Interviewer: The target is CyaY, an iron donor protein from Betaproteobacteria: MMVRRFHDGGSMTETEYLEKIESAFAWIEAQVDGWNQSYDMVIETGRHGPVLETEFESGQKIITNAQAPTQQLWMASQYGAHHFVLTTEGWLDTRGAGLFEQVFASHASRLASVDCAPKGRTEDF

The starting binder is a nanobody: DVQLVESGGGLVQPGGSLRLSCAASESIFDDDIMAWYRQGPGEQRELVAVIVTVSIRIYADSVKGRFTISRDNAKNMVYLLMSNLRPEDTAVYYCNRADDGPWGQGTQVTVSS

Folding the sequences together gives this model.
């Protein structure tokens, strides 16, 4: 198993967890702004409570969701769903797909049919 | 672990409708990502529909406009209403919490004229 051992029931305070989630959502919004500018696209983001929707021109979406009971970050699109736990290396997929930034960008690239390279890390936001 | 049991499949003619049900063994929360998947003969399991909250939904292109996912958190249920069914919708249908095992046995949907 590539996933590092995690604390049962989470190790962050509620405030720390929400700050990490906000950083992840802000990172997404910054990526989308950059991709729209680079490729002259209209990808839209919208927040609905613990959920950030990222809608591509096809009408397809990536949903990113705060899963507070487990202190995880969850993601889904038509290409699959992922659960991320926060580690010293960042938000890491529990089933070995890698870091959130890489997985999100991979789904975005497929939905946009262009190379949506990720820039920076969620913790910088 | 949440155990999920699928039901409601059957044999239906093209153009017909079916409602699949997914019963959860424990409470499902509004912020749980719940999804339906399907696996056709000789195919890999593919995502069909996703729901987060009662109102945020994603559909595979092949079913958009024909299938509707919904949830009833008070009853620990997730549903898939399938309309205008086609032979290519023939598959075993599975419910899951964001591709997080364990997987149930699924429910067979067969669309045949």
């Amino acid at each position: 198993m590539m996933v590092r051992r995690f604390h049962d029931g989470g190790s962050m305070t509620e405030t720390e967890y929400l700050e990490k989630i906000e950083s992840a959502f802000a990172w997404i919004e910054a990526q989308v702004d950059g991709w729209n500018q680079s490729y002259d696209m209209v990808i839209e983001t919208g927040r609905h409570g613990p959920v950030l929707e990222t809608e591509f021109e096809s009408g397809q979406k990536i949903i990113t969701n705060a899963q507070a009971p487990t202190q995880q970050l969850w993601m889904a699109s038509q290409y699959g769903a992922h659960h991320f736990v926060l580690t010293t290396e960042g938000w890491l997929d529990t089933r070995g797909a890698g870091l959130f930034e890489q997985v999100f960008a991979s789904h975005a690239s497929r939905l946009a049919s262009v190379d949506c390279a990720p820039k920076g890390r969620t913790e910088d936001f | 672990d949440v155990q999920l049991v699928e039901s409601g499949g059957g044999l239906v003619q093209p153009g017909g409708s079916l409602r699949l049900s997914c019963a959860a063994s424990e409470s499902i929360f509004d912020d749980d990502i719940m999804a339906w998947y399907r696996q056709g003969p000789g195919e890999q399991r593919e995502l069909v529909a996703v729901i987060v909250t009662v109102s945020i939904r994603i559909y595979a292109d092949s079913v958009k406009g024909r299938f509707t996912i919904s949830r009833d958190n008070a009853k620990n249920m997730v549903y898939l209403l399938m309309s205008n069914l086609r032979p290519e919708d023939t598959a075993v249908y599975y419910c899951n919490r964001a591709d997080d095992g364990p997987w149930g046995q699924g429910t067979q949907v067969t669309v045949s004229s």

How does it sit?

Designer: All structures and binding effects here are computed, with no experimental measurements behind them. Numbering runs sequentially along each chain, without an antibody scheme.

The nanobody lies mostly against the target's strands. In CDR1, Asp31 and Asp32 hydrogen-bond to target Asn65 and Gln67, while Ile33 rests on Asn65, Trp74 and Ala76. In CDR2, Val52, Ile56 and Ile58 surround target Ile63, and the Tyr59 backbone bonds to target Gln60. CDR3 covers target Trp74 and His83, with Asp100 forming a salt bridge to target Arg95. Each step swaps binder residues in the reference, the best design so far.

Interviewer: Should arginine 57 to threonine, with isoleucine 58 to asparagine, go into affinity maturation?

Designer: Yes; predicted binding improves greatly, and this becomes the reference. Arg57 only grazes target Lys61, whereas Thr57 makes a backbone hydrogen bond to it. Asn58 gives up isoleucine's packing against target Ile63 and Ser77 but bonds to Gln60 and the Lys61 backbone. Binder Asp61 also gains bonds to target Gln78. The polar network may help, though neither swap can be credited alone.

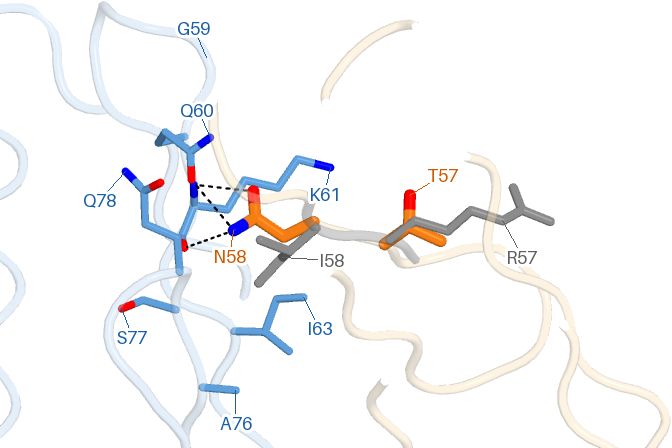
Arginine 57 to threonine and isoleucine 58 to asparagine near target Gln60, Lys61 and Ile63, with old side chains gray, new ones orange and target residues blue. Throughout, dashed lines are the polar contacts of just the one model drawn; the discussion ignores those that don't recur across predictions.

Interviewer: Assess whether aspartate 31 to phenylalanine, with isoleucine 56 to lysine, damages binding.

Designer: It does; predicted binding suffers badly, and no reliable pose emerges. In the reference, Asp31 bonds to target Asn65 and Ala68, and Ile56 nestles against target His48, Val51, Glu53 and Ile63. Losing either role could be responsible.

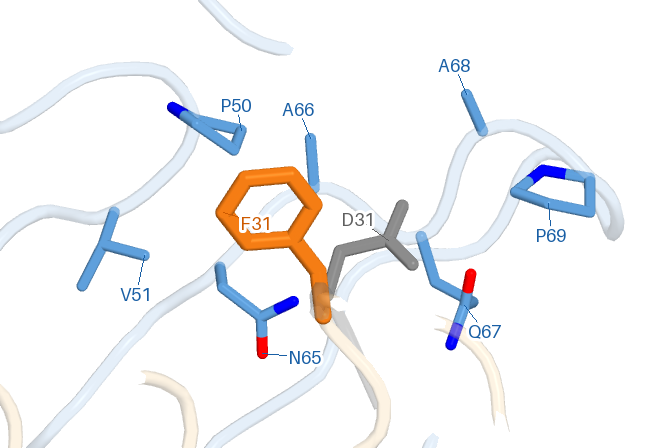
Aspartate 31 to phenylalanine near target Pro50, Asn65 and Ala68.

Interviewer: True or false: aspartate 99 to proline would favor binding over the reference.

Designer: False; it is predicted to disfavor binding strongly. Pro99 keeps the backbone bond to target Arg95 and adds packing there and on Ala81 and His83. But binder Leu47, Val52 and Ala98 each lose a contact. Proline's rigidity may distort the loop, and it removes a negative charge near Arg95.

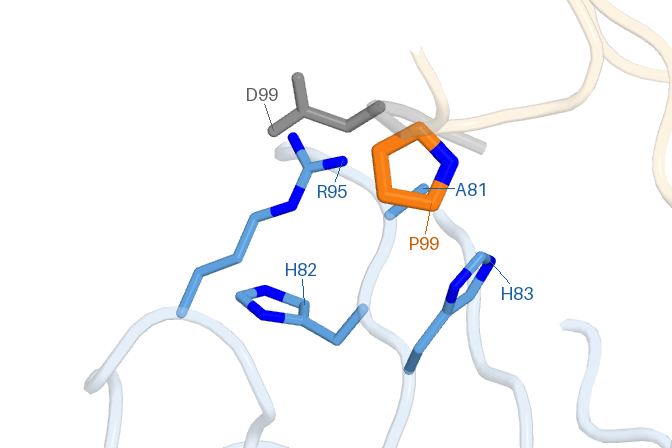
Aspartate 99 to proline beside target Ala81, His83 and Arg95.

Interviewer: Is valine 52 to glycine, with aspartate 99 to tyrosine, likely to make the binder stickier?

Designer: No, it is predicted to be far less sticky, with no trustworthy placement. Glycine removes the side chain that meets target Val51, and tyrosine replaces an acid near target Arg95 with a bulky ring. Their effects can't be separated.

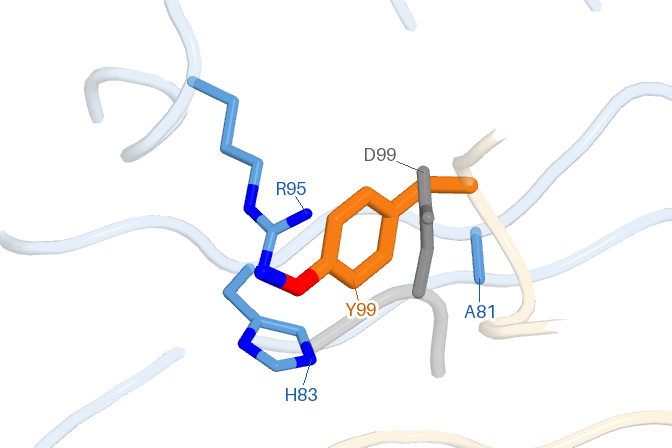
Aspartate 99 to tyrosine with target Ala81, His83 and Arg95.

Interviewer: What would you expect isoleucine 56 to aspartate to do to binding strength?

Designer: Probably weaken it a great deal. Asp56 still touches target His48 and Val51, but loses Ile63 and brings its negative charge close to Glu53. Repulsion and lost hydrophobic packing are the likely costs.

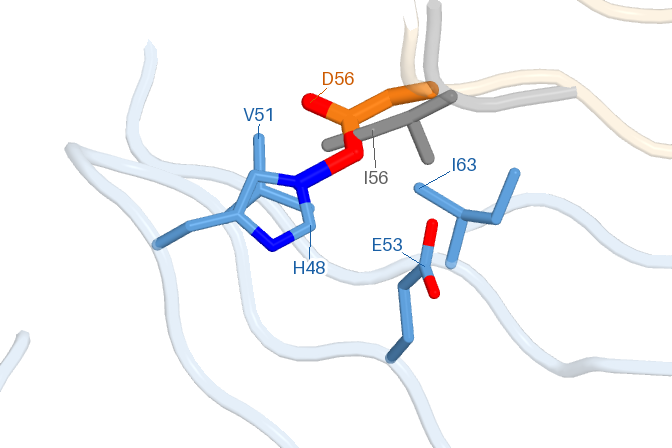
Isoleucine 56 to aspartate among target His48, Val51, Glu53 and Ile63.

Interviewer: Is threonine 57 to valine an upgrade or a downgrade?

Designer: A predicted downgrade. Valine has a similar shape without the hydroxyl, and it keeps the backbone bond to target Lys61, so the contacts don't explain the loss.

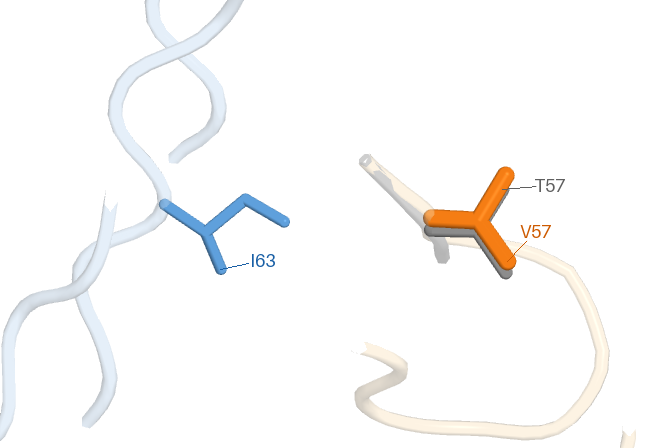
Threonine 57 to valine near target Ile63.

Interviewer: Should valine 52 to tyrosine, with threonine 57 to tyrosine, be carried forward?

Designer: No; predicted binding falls sharply, and the complex has no dependable pose. Two large rings replace compact residues that meet target Val51 and Lys61. Crowding is plausible, but could come from either.

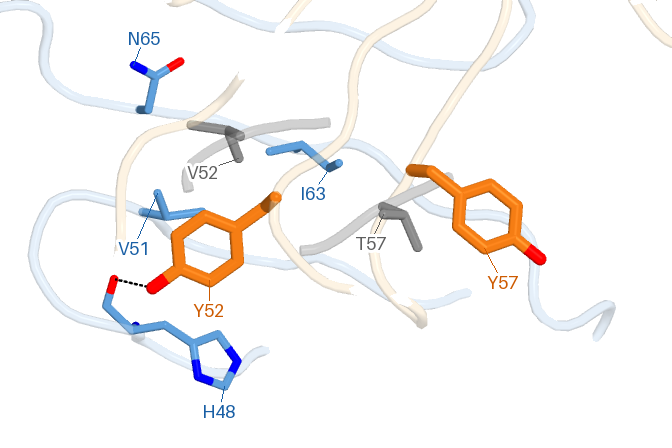
Valine 52 to tyrosine and threonine 57 to tyrosine near target His48, Val51, Ile63 and Asn65.

Interviewer: Does asparagine 58 to threonine damage binding?

Designer: It does; modelled binding suffers. Thr58 keeps the bond to the backbone of target Lys61 and picks up Ile63, but drops the bond to Gln60. Binder Asp61 also loses a bond to target Gln78. The shorter, branched side chain may fit this spot less well.

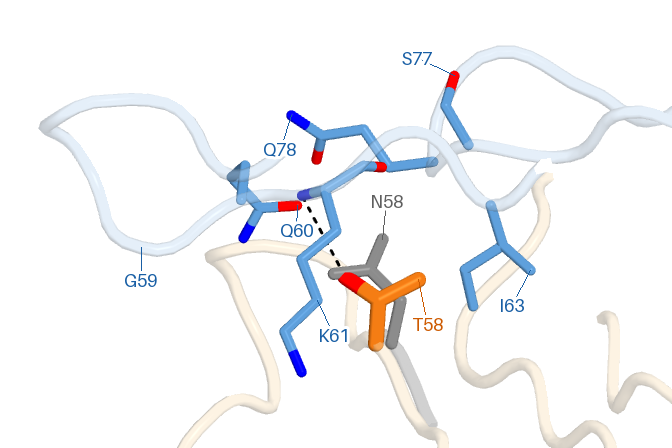
Asparagine 58 to threonine beside target Gln60, Lys61, Ile63 and Gln78.

Interviewer: True or false: tyrosine 59 to methionine would favor binding.

Designer: True, by the prediction, and it joins the reference. Both residues bond to target Gln60 through their backbone, so the contacts leave this gain unexplained.

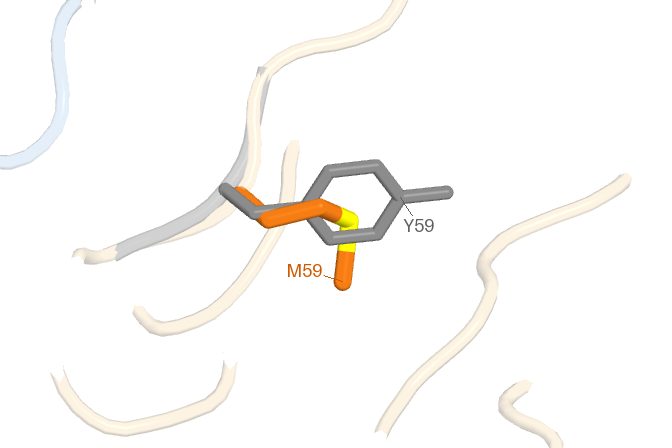
Tyrosine 59 to methionine, with no target residue close enough to be drawn.

Interviewer: Is arginine 97 to tyrosine likely to make the binder stickier?

Designer: No, likely far less sticky; the prediction can't place the binder with confidence. Arg97 lies against target Trp74 and makes a backbone bond to His83. A long, positively charged side chain suits tryptophan's ring, and a stiffer, neutral tyrosine may be unable to stand in.

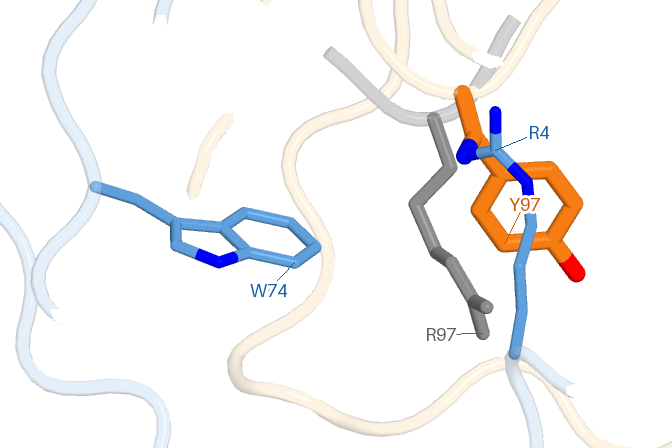
Arginine 97 to tyrosine near target Arg4 and Trp74.

Interviewer: What do you expect from threonine 53 to isoleucine?

Designer: Probably no change in binding, so the reference stays. Isoleucine turns a glancing contact with target Val51 into real packing, and binder Val52 and Asp100 gain contacts. However, binder Ile33 leaves target Trp74, which may cancel the benefit.

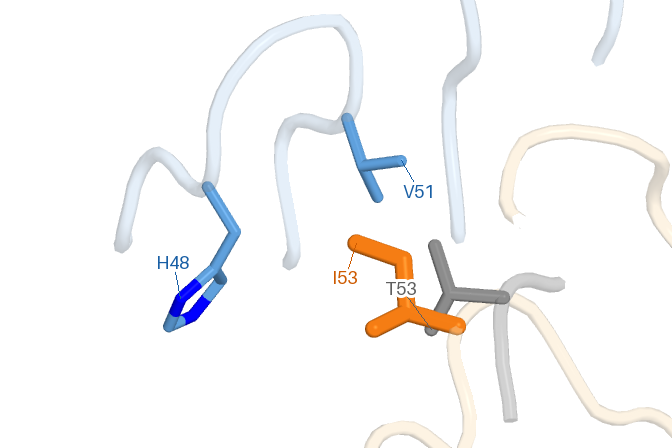
Threonine 53 to isoleucine beside target His48 and Val51.

Interviewer: Upgrade or downgrade: valine 50 to methionine?

Designer: Neither; a predicted sideways move, left behind. Valine only skims target Ile63 and Ala76, while methionine presses against both and Ser77. Other binder residues gain contacts too, but Ile33, Leu47 and Ile56 lose target Trp74, Gly80 and Val51, respectively. The packing seems merely redistributed.

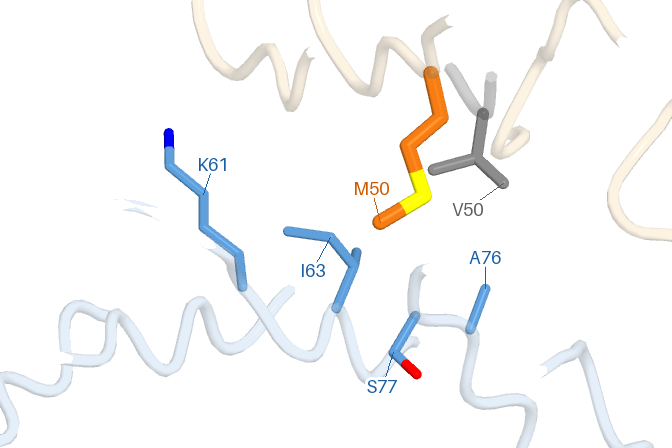
Valine 50 to methionine with target Ile63, Ala76 and Ser77.

Interviewer: Should isoleucine 33 to methionine go into the next round?

Designer: Yes; it is predicted to boost binding and enters the reference. Met33 trades target Asn65 for Ile63 while keeping Trp74, Met75 and Ala76, and binder Asp100 gains contact with Trp74. The longer, flexible side chain probably suits this hydrophobic patch by spanning Ile63 and Trp74 together.

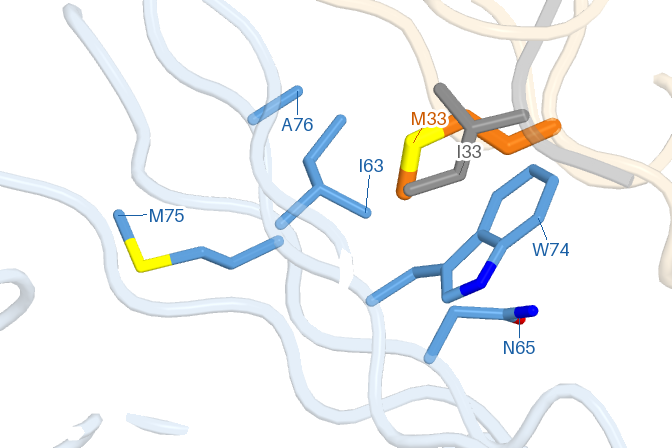
Isoleucine 33 to methionine among target Ile63, Asn65, Trp74, Met75 and Ala76.

Interviewer: Assess whether alanine 98 to glycine harms binding.

Designer: It doesn't; computed binding is stable, and the reference stands. Alanine's packing on target Trp74 and backbone bond to His83 give way to faint contact with Ala81 and His83. Those interactions appear dispensable.

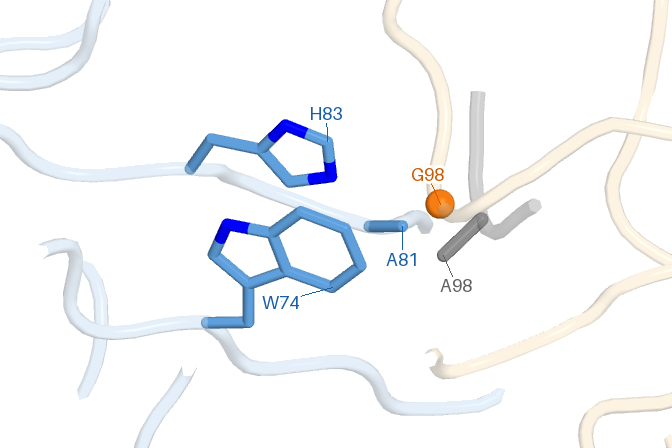
Alanine 98 to glycine near target Trp74, Ala81 and His83.

Interviewer: True or false: asparagine 58 to leucine would favor binding.

Designer: False; predicted binding is about the same, so asparagine stays. Leu58 gives up the bonds to target Gln60 and Lys61 and instead rests against Lys61, Ile63 and Ser77. Packing can apparently replace hydrogen bonds here.

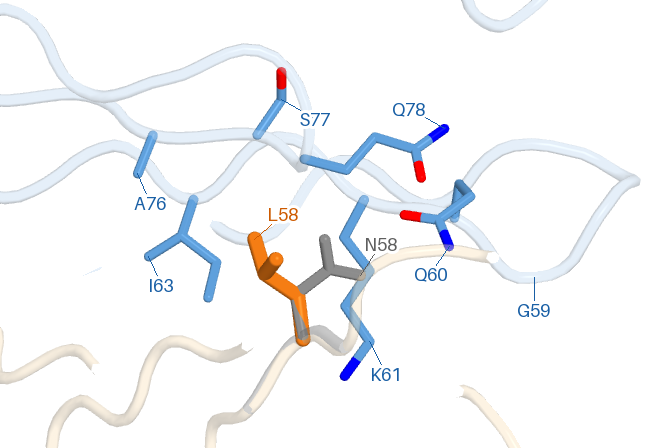
Asparagine 58 to leucine beside target Gln60, Lys61, Ile63 and Ser77.

Interviewer: Would asparagine 58 to glutamate make the binder stickier?

Designer: No, far less sticky in the prediction. Glu58 touches target Gln60, Lys61 and Ile63 and keeps the bond to the Lys61 backbone, but forms no salt bridge. Binder Lys64 and Asp100 each lose a contact. Since leucine also lacks the Gln60 bond, a partly buried, unpaired charge is the likelier problem.

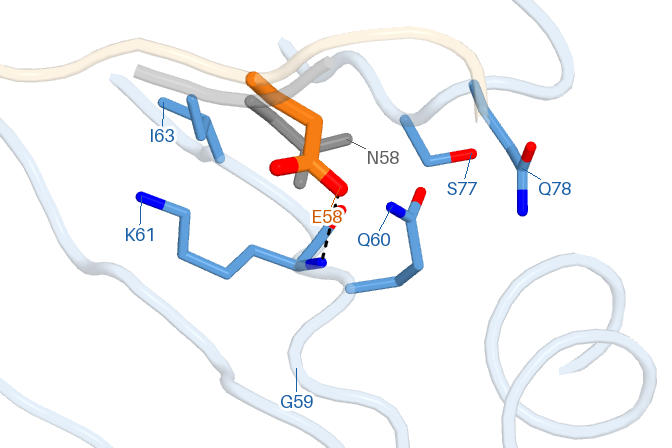
Asparagine 58 to glutamate beside target Gln60, Lys61 and Ile63.

Interviewer: What would aspartate 31 to glutamate do to binding strength?

Designer: Probably nothing, and it isn't kept. The backbone bond to target Asn65 needs no particular side chain and survives. Glutamate's extra reach to target Pro69 brings no evident benefit.

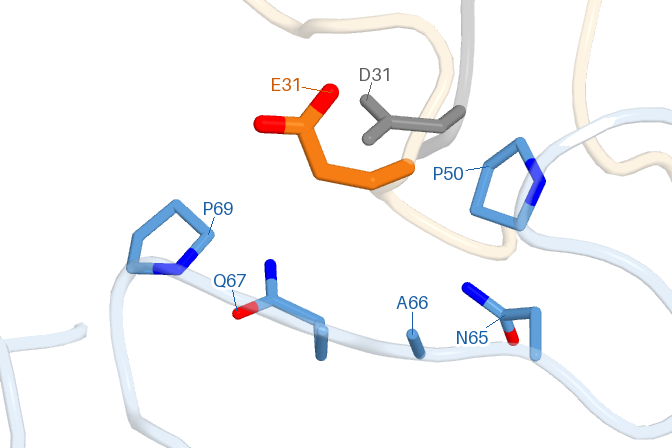
Aspartate 31 to glutamate near target Asn65, Gln67 and Pro69.

Interviewer: Is methionine 33 to tyrosine, with asparagine 58 to serine, an upgrade or a downgrade?

Designer: A large predicted downgrade, and the binder adopts a different pose. Tyr33 leaves target Ile63, Trp74 and Met75 to lie on Ala76, Ser77 and Gln78. Ser58 bonds to target Glu53 and Lys61, losing Gln60. The ring may not fit methionine's site, but either swap could drive the shift.

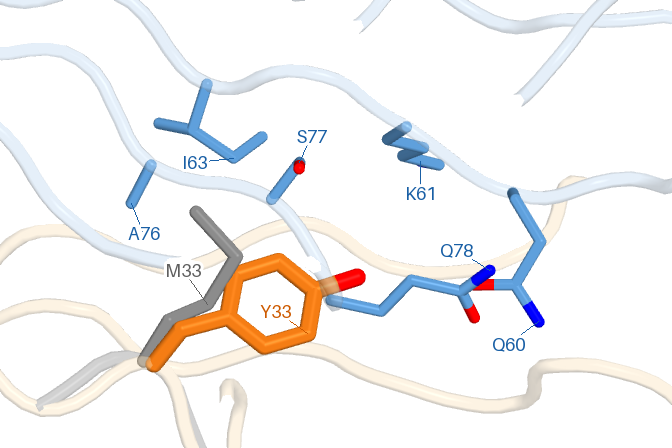
Methionine 33 to tyrosine, with the old binder laid onto the new pose, near target Ile63, Ala76, Ser77 and Gln78.

Interviewer: Which design comes out best overall?

Designer: The one carrying Met33, Thr57, Asn58 and Met59: DVQLVESGGGLVQPGGSLRLSCAASESIFDDDMMAWYRQGPGEQRELVAVIVTVSITNMADSVKGRFTISRDNAKNMVYLLMSNLRPEDTAVYYCNRADDGPWGQGTQVTVSS

It is predicted to bind far better than the start, with a confidently modelled interface.

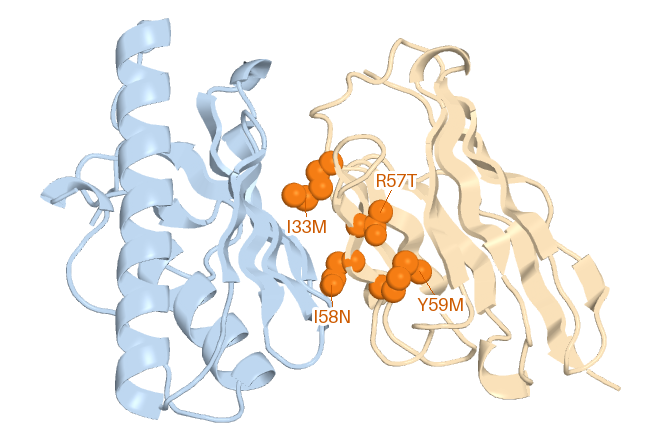
The whole final complex, target pale blue and binder pale orange, with side chains that differ from the start as orange spheres.

Interviewer: What does this target want from a binder?

Designer: The predictions favor hydrophobic cover around target Ile63: a flexible methionine at binder position 33 reaching across to Trp74, and isoleucine at 56 against His48 and Val51. Along target Gln60 and Lys61, they favor backbone hydrogen bonds from binder positions 57 and 59, with threonine and methionine there, and asparagine or leucine at 58. Binder Asp61 supports this edge by bonding to target Gln60 and Gln78. In CDR3, they favor keeping Arg97 on target Trp74 and Asp99, which in the final design forms a salt bridge with target Arg95.

They disfavor acids at binder positions 56 and 58, valine at 57, threonine at 58, tyrosine at 97 and proline at 99. Every design that introduces an aromatic ring fares badly, though most carry a second swap. Extra packing from positions 31, 50 or 53 brings no predicted gain, so judge a new contact together with whatever it displaces.